# Shaping a minibinder against a methyl-accepting transducer domain

Our target is a methyl-accepting transducer domain-containing protein from Marinobacter.

Target sequence: MLAARGEKGRESLIRLSHEIQQVAEKIRSLENKSTDIRRVVDVITEIADQTNLLALNAAIEAARAGEHGRGFSVVADEVRSLAQRTQASTSEIREVIESLVGESQQTATVMQAGLQQVEDNRVLSEQVAQSLNDIGDAIDHITRMGEQIASAAAAREKGGAL

Starting binder: MKKRIKKEIKRINKLIKENENDNPEYLKVLKKIKIILLILLVLPEQIEETAEEFKASGGNPEVFKKGMKKVDKLVKKYQKII

Predicted structure:
Amino acid sequence: MLAARGEKGRESLIRLSHEIQQVAEKIRSLENKSTDIRRVVDVITEIADQTNLLALNAAIEAARAGEHGRGFSVVADEVRSLAQRTQASTSEIREVIESLVGESQQTATVMQAGLQQVEDNRVLSEQVAQSLNDIGDAIDHITRMGEQIASAAAAREKGGAL
Amino acid sequence: MKKRIKKEIKRINKLIKENENDNPEYLKVLKKIKIILLILLVLPEQIEETAEEFKASGGNPEVFKKGMKKVDKLVKKYQKII
């Protein structure tokens, strides 16, 4: 009964360890994908900033051309506004991605700690089993000593009758 | 600039394929990023070309008008997305 319960407990721990490992792999894959998106968002941010500067320079050159360039300042202002809205949109995406990566990293840390605790419990169970075997051996030894004492007492009584 | 954007479009296309049947909100973000990259592939170059052609023409208003119509089309398309 005790050995059968230990075996079932071990099987459950092995199955749980396998499932935790699969979850950890999926979290690592998500972390890698999120890192790829962060890189792309950084590129978008850089290019939006460069586009804003190009639009500003174009508006300045148009203004230097006099009245013929003034109408184009409105379109340059629209490009500037669009670059600013892009910056806001990419900042929002960055915040979501940073939160997702942080949550994934913390989940992975918790999962690794759980795996270590499962392994520690396995080692402890083996130590308990060994301690029980040692106790059994000690009981056997005490039993044999008790038989030797009884035999010696019987022999002394017999020899002393003489 | 152009090579960097094309490289990132390739990366986004791969991510869209890998997540096709996964999280719909994640897929929406990927598709939005792709459209932004496609427009940014063309928009800064069009602005730069328009400014350079205007300068080279000695401030010819018809040259600027033509280029800025193209820029305006791209801006309006981009505004719809973001």
């Amino acid at each position: 009964m005790l050995a059968a319960r230990g075996e079932k407990g071990r099987e459950s721990l092995i199955r749980l360890s396998h499932e935790i490992q699969q979850v950890a792999e999926k979290i690592r894959s998500l972390e890698n994908k999120s890192t790829d998106i962060r890189r792309v968002v950084d590129v978008i941010t850089e290019i939006a900033d460069q586009t804003n500067l190009l639009a500003l320079n174009a508006a300045i050159e148009a203004a230097r051309a006099g009245e013929h360039g003034r109408g184009f300042s409105v379109v340059a202002d629209e490009v500037r506004s669009l670059a600013q809205r892009t910056q806001a949109s990419t900042s929002e995406i960055r915040e979501v991605i940073e939160s997702l990566v942080g949550e994934s990293q913390q989940t992975a840390t918790v999962m690794q700690a759980g795996l270590q605790q499962v392994e520690d419990n396995r080692v402890l169970s083996e130590q308990v089993a060994q301690s029980l075997n040692d106790i059994g051996d000690a009981i056997d030894h005490i039993t044999r000593m008790g038989e030797q004492i009884a035999s010696a007492a019987a022999a002394r009584e017999k020899g002393g009758a003489l | 600039m152009k090579k960097r954007i094309k490289k990132e479009i390739k990366r986004i296309n791969k991510l869209i394929k890998e997540n096709e049947n996964d999280n719909p909100e994640y897929l929406k973000v990927l598709k939005k990023i792709k459209i932004i990259l496609l427009i940014l592939l063309v928009l800064p170059e069009q602005i730069e070309e328009t400014a350079e052609e205007f300068k080279a023409s000695g401030g010819n208003p018809e040259v600027f008008k033509k280029g800025m119509k193209k820029v305006d089309k791209l801006v309006k398309k981009y505004q719809k997305i973001i």

The structures and binding effects here are all model predictions, so experiments might tell a different story.

## The middle helix and its neighbours

We begin with two binder mutations, Ile33 to Gln and Leu37 to Trp. Predicted binding is far weaker. Originally, Leu37 rests against target Val40 and Ile44, while Ile33 grazes the same hydrophobic patch. The variant cannot be placed reliably, so we can only infer that a bulky ring, a polar amide or both suit this patch poorly.

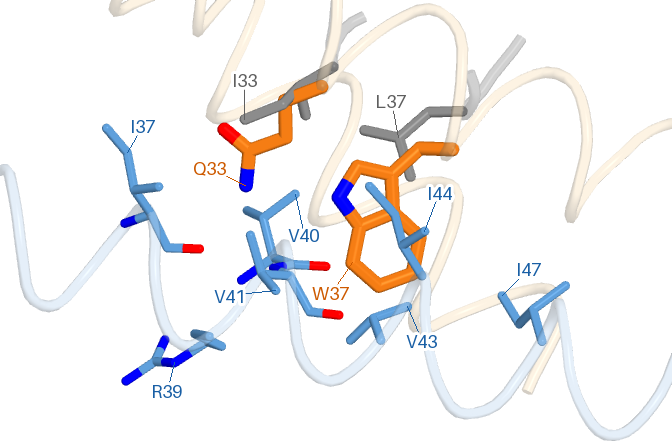
Ile33 to Gln and Leu37 to Trp, overlaid on the earlier pose near target Val40 and Ile44, with old side chains gray, new ones orange and target residues blue. The close-ups each come from a single predicted structure, whose polar contacts are dashed; the text follows the consensus of the predictions, so the two can differ.

Back on the starting design, take Leu37 to Met with Phe54 to Asp. Predicted affinity falls sharply, and no trustworthy binding arrangement emerges. Methionine may fit target Val40 and Ile44 less snugly than leucine. Aspartate, meanwhile, puts a charge where phenylalanine covered target Ala65.

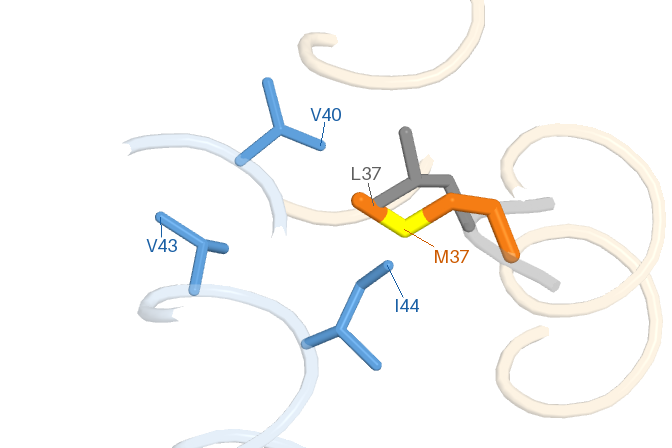
Leu37 to Met, beside target Val40, Val43 and Ile44.

Now combine Leu30 to Met, Glu48 to Val and Ala51 to Phe. This is a much poorer predicted binder. Val48 keeps the contact with target Leu54, and Phe51 newly reaches target Glu61. However, Met30 only brushes target Ile37, where leucine packed, and binder Phe54 leaves target Ala65. Perhaps the new ring displaces its neighbour.

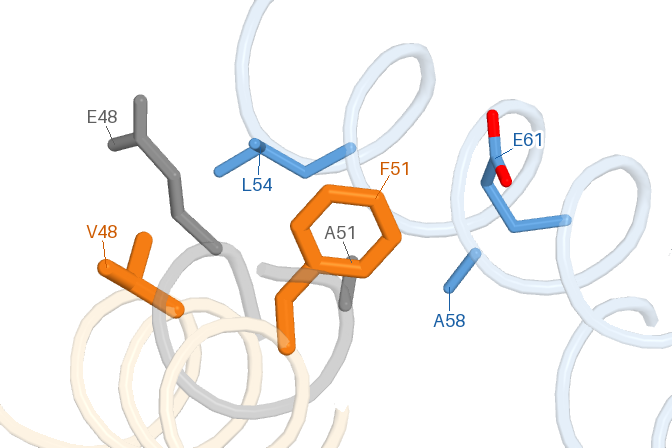
Ala51 to Phe and Glu48 to Val, with target Leu54, Ala58 and Glu61.

With Arg4 to Lys, Ile12 to Tyr and Leu40 to Thr, predicted binding is weaker. Tyr12 adds a hydrogen bond to target Asp36, but Lys4 lacks arginine's salt bridge to target Glu46. And where Leu40 spanned target Ile44 and Ile47, the smaller, more polar threonine holds only Ile47. Either loss could matter.

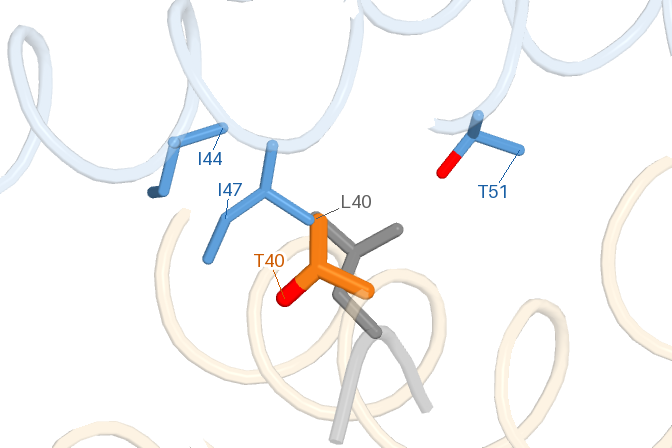
Leu40 to Thr, facing target Ile44, Ile47 and Thr51.

What about Leu43 to Asn together with Asp72 to Asn? Predicted affinity falls steeply, and the binder's placement becomes uncertain. Neutralizing Asp72 should ease its repulsion from target Glu78, so suspicion falls on replacing Leu43, which lay against target Thr51, with a polar group. The pair cannot settle that.

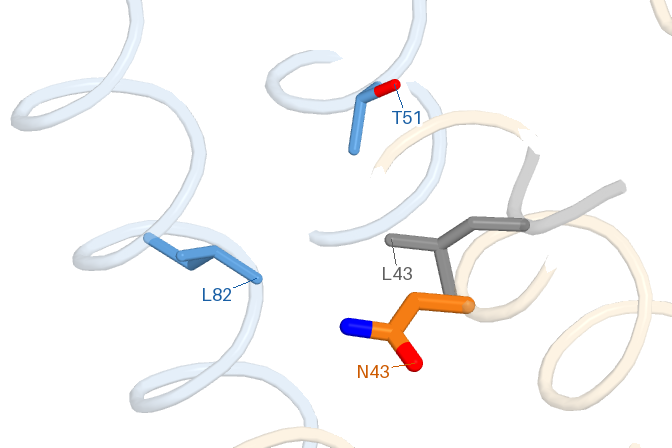
Leu43 to Asn, near target Thr51 and Leu82.

## Around target Ile44 and Ala65

Next come Ile36 to Leu and Phe54 to Tyr. Predicted binding is stronger, and this variant becomes the running best. Leu36 keeps target Ile44 and also reaches Ser89, while binder Lys32 gains target Ile93. Tyr54 only skims target Glu61 and Ala65, having loosened phenylalanine's contact with the latter. Leucine branches farther from the backbone than isoleucine, which may help it span the site, though the two mutations share the credit.

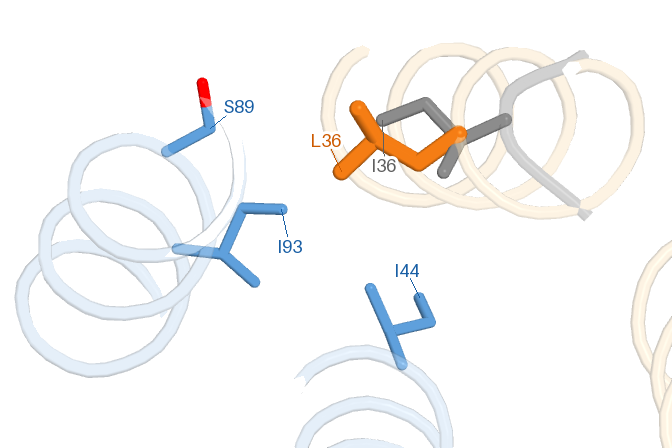
Ile36 to Leu, among target Ile44, Ser89 and Ile93.

From there, we try Leu36 to Val and Tyr54 to Leu. The result is a far poorer predicted binder. Leu54 sits more firmly on target Glu61 and Ala65, but Val36 keeps only target Ile44, giving up Ser89. Binder Glu25, Val29 and Lys32 also lose target Leu100, Ile97 and Ile93, respectively, suggesting that this edge of the interface loosens.

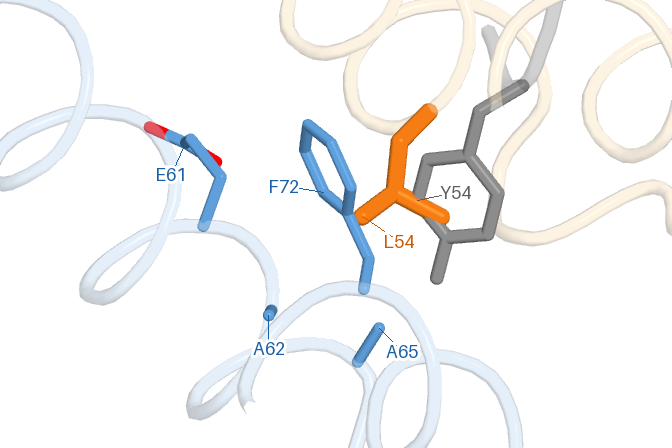
Tyr54 to Leu, with target Glu61, Ala62, Ala65 and Phe72.

Consider Ile12 to Val, Ile33 to Thr and Glu48 to Asp. Predicted affinity falls. Val12 picks up target Val40, and so does Thr33, but at the expense of Ile33's contacts with target Ile37 and Ile93. The shorter Asp48 hardly reaches target Leu54. Reduced coverage of these hydrophobic residues is a plausible cost.

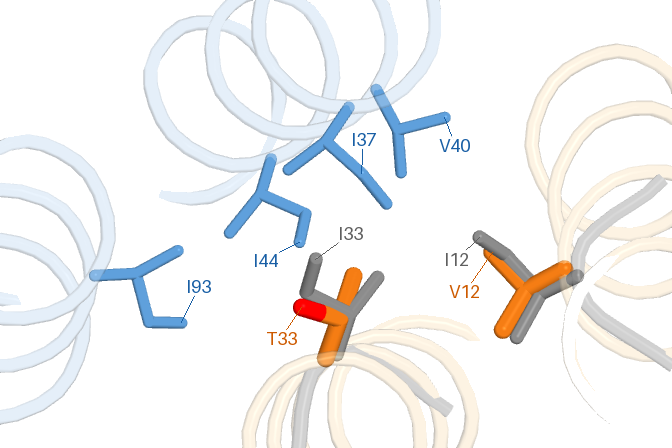
Ile33 to Thr and Ile12 to Val, near target Ile37, Val40 and Ile93.

Another variant carries Ile5 to Arg, Ile12 to Thr and Tyr54 to Phe. Its predicted binding is much weaker, and the contacts do not explain why. Arg5 still lies on target Ile47, position 12 has no steady partner before or after, and Phe54 packs against target Glu61 and Ala65, which tyrosine merely grazed.

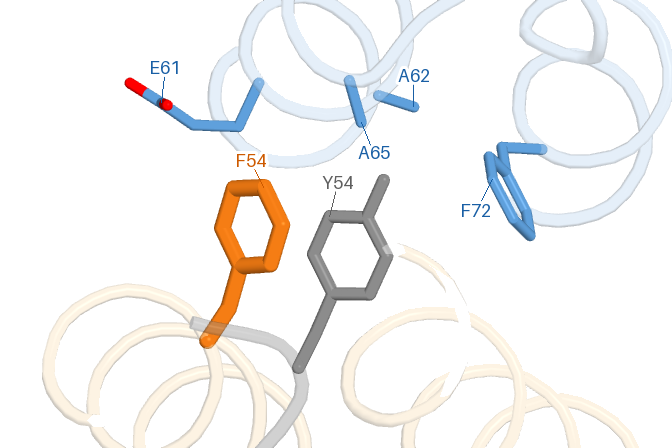
Tyr54 to Phe, beside target Glu61 and Ala65.

## Target Leu54 and the central hydrophobic stretch

Suppose we change Ile47 to Arg and Tyr78 to His. Predicted affinity falls a long way, leaving no dependable structure of the complex. Binder Ile47 had nestled against target Leu54 and Val79, whereas Tyr78 only brushed target Leu82. Burying a charge among hydrocarbons is costly, which makes arginine the likelier cause.

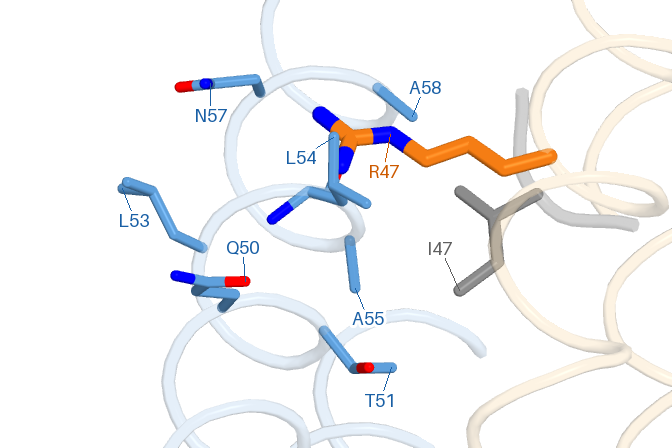
Ile47 to Arg, overlaid on the earlier pose near target Thr51, Leu54 and Ala55.

Leu36 to Phe, Glu48 to Pro and Gln79 to Glu together give a much poorer predicted binder. Phe36 adds target Thr86 and Ile93 to leucine's partners, but the binder shifts. Pro48 leaves target Leu54, Glu79 has no steady contact, and binder Lys32 loses its salt bridge to target Glu92. The ring may act as a wedge, or proline may distort the helix.

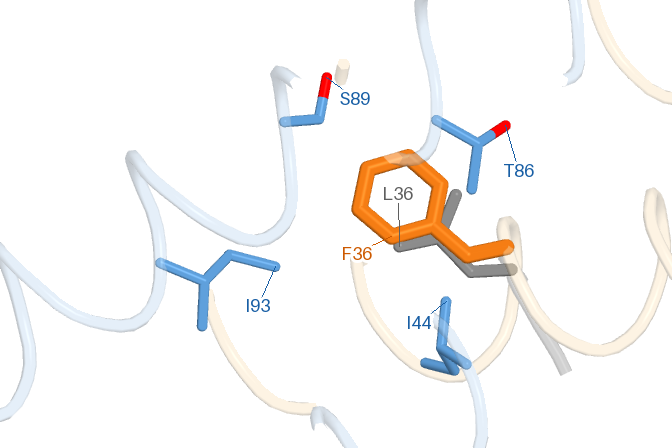
Leu36 to Phe, among target Ile44, Thr86, Ser89 and Ile93.

We turn to Leu37 to Val, Glu48 to Val and Ala51 to Ser. Predicted binding is far weaker. Ser51 gains a hydrogen bond to target Glu61 and Val48 retains target Leu54, but Val37 holds target Ile44 without Val40. Leucine's shape seems to suit position 37, although each replacement we have seen comes with other mutations.

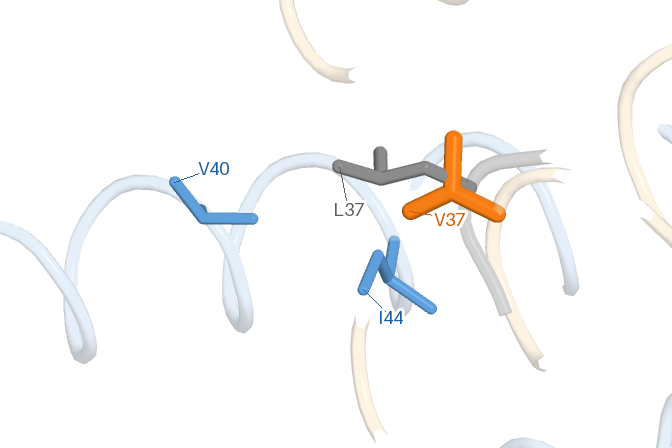
Leu37 to Val, opposite target Val40 and Ile44.

## The flanks, near target Leu82 and Leu100

Here the mutations are Tyr26 to Phe, Lys32 to Phe and Val75 to Ala, and predicted affinity falls. Phe26 keeps tyrosine's partners and adds target Leu30. Phe32 touches target Ser89 and Ile93 but cannot form the salt bridge with Glu92, and Ala75 drops valine's contact with target Leu82. Binder Val29 also leaves target Val96 and Ile97. These losses apparently outweigh the added aromatic packing.

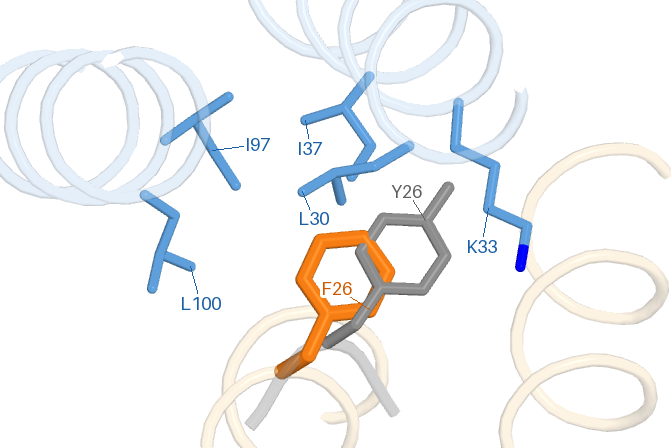
Tyr26 to Phe, with target Leu30, Lys33, Ile37 and Ile97.

On the third helix, we combine Asp72 to Arg, Val75 to Ala and Gln79 to Asn. Predicted affinity rises, and all three join the running best. Arg72 removes a negative charge near target Glu78 and lies against target Val74 and Val75. Ala75 now meets target Glu78 and Val79. Where glutamine scarcely touched target Arg85, Asn79 hydrogen-bonds to target Ser81, to the backbone of Glu78 and Leu82, and through its own backbone to Arg85.

Notice that the same alanine had no steady contact in the previous variant. Charge relief and shorter side chains may together let this helix settle closer.

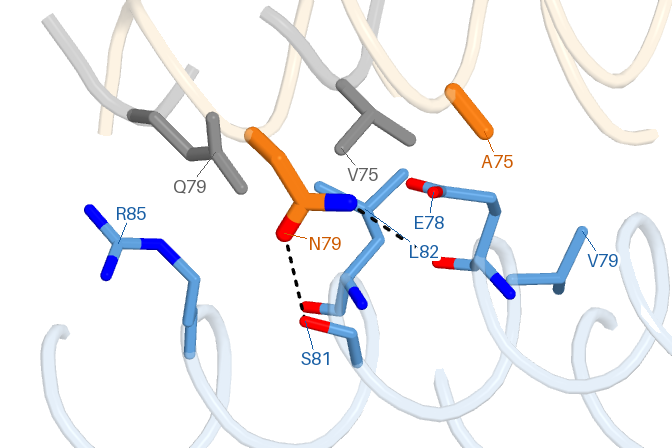
Gln79 to Asn and Val75 to Ala, along target Glu78, Val79, Ser81, Leu82 and Arg85.

To that design we add Tyr26 to Leu, Ala51 to Met and Lys55 to Arg. This is a better predicted binder and becomes the running best. Leu26 trades target Lys33, Ile37 and Ile97 for Leu100. Met51 reaches target Ala58 and Glu61, where alanine had no steady partner, while position 55 stays out of contact. Flexible methionine may fill available space, but its contribution is not isolated.

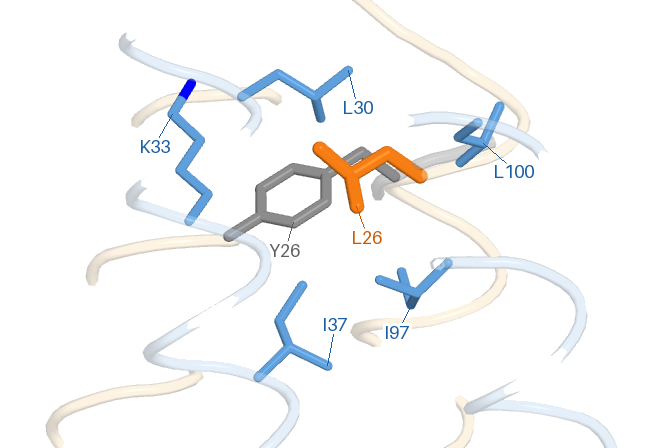
Tyr26 to Leu, near target Lys33, Ile37, Ile97 and Leu100.

## Around target Ile47 and Thr51

Now take Val29 to His, Leu40 to Val and Tyr78 to Phe. Predicted binding is weaker. Phe78 preserves the contact with target Leu82, but His29 keeps only target Val96, losing Ile93 and Ile97. Val40 holds target Ile47 and misses Ile44, just as threonine did, which suggests that position 40 needs reach as well as hydrophobicity.

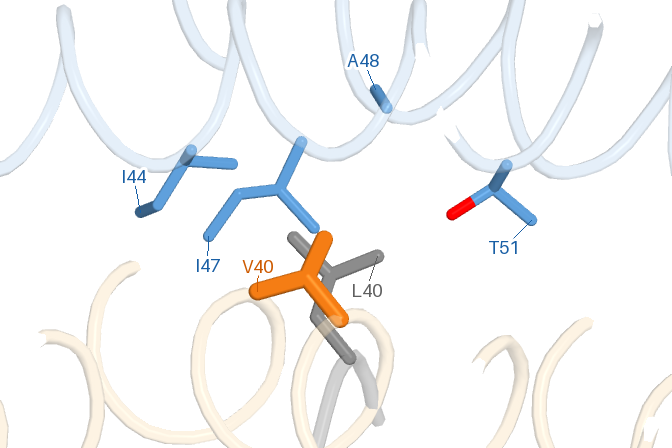
Leu40 to Val, facing target Ile44, Ile47, Ala48 and Thr51.

With Arg11 to Glu, Leu43 to Ile and Met51 to Ser, predicted affinity is essentially unchanged, and the running best stays. Glu11 removes a positive charge near target Arg39, and Ile43 keeps target Thr51 while adding Leu82. Ser51, however, makes only glancing contact with target Ala58 and Glu61. Gains and losses may cancel.

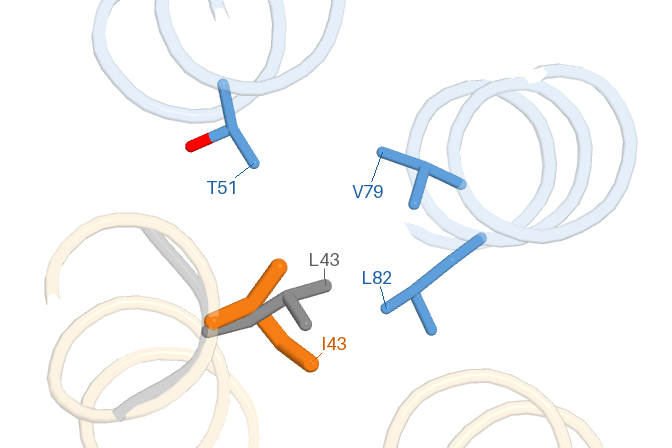
Leu43 to Ile, beside target Thr51, Val79 and Leu82.

## The whole interface

The best design overall carries Tyr26 to Leu, Ile36 to Leu, Ala51 to Met, Phe54 to Tyr, Lys55 to Arg, Asp72 to Arg, Val75 to Ala and Gln79 to Asn. Its predicted binding is far stronger than the starting design's, and its interface is modelled with confidence.

Final binder: MKKRIKKEIKRINKLIKENENDNPELLKVLKKIKILLLILLVLPEQIEETMEEYRASGGNPEVFKKGMKKVRKLAKKYNKII

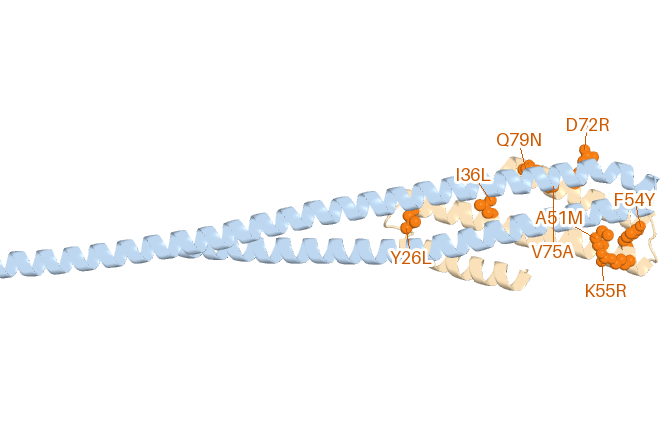
The final complex, with the target pale blue, the binder pale orange and side chains that differ from the start as orange spheres.

So what does this target want? Since mutations always come in groups here, each preference is an inference. The predictions favor an aliphatic stripe along the binder's middle helix: leucines at 36, 37 and 40 around target Ile44, leucine or isoleucine at 43 against target Thr51, and isoleucine at 47 against target Leu54. Binder Val29 and Ile33 extend that stripe to target Ile93, and Met51 covers target Ala58.

At the edges, they favor keeping the salt bridges from binder Arg4 and Lys32 to target Glu46 and Glu92, and binder Glu48 beside target Leu54. On the third helix, they favor arginine at 72, a small alanine at 75 and a hydrogen-bonding asparagine at 79, taken together. They argue against shortening the central leucines, swapping them for bulky rings, putting polar or charged groups into the core of the stripe, and placing proline in the helix that carries it.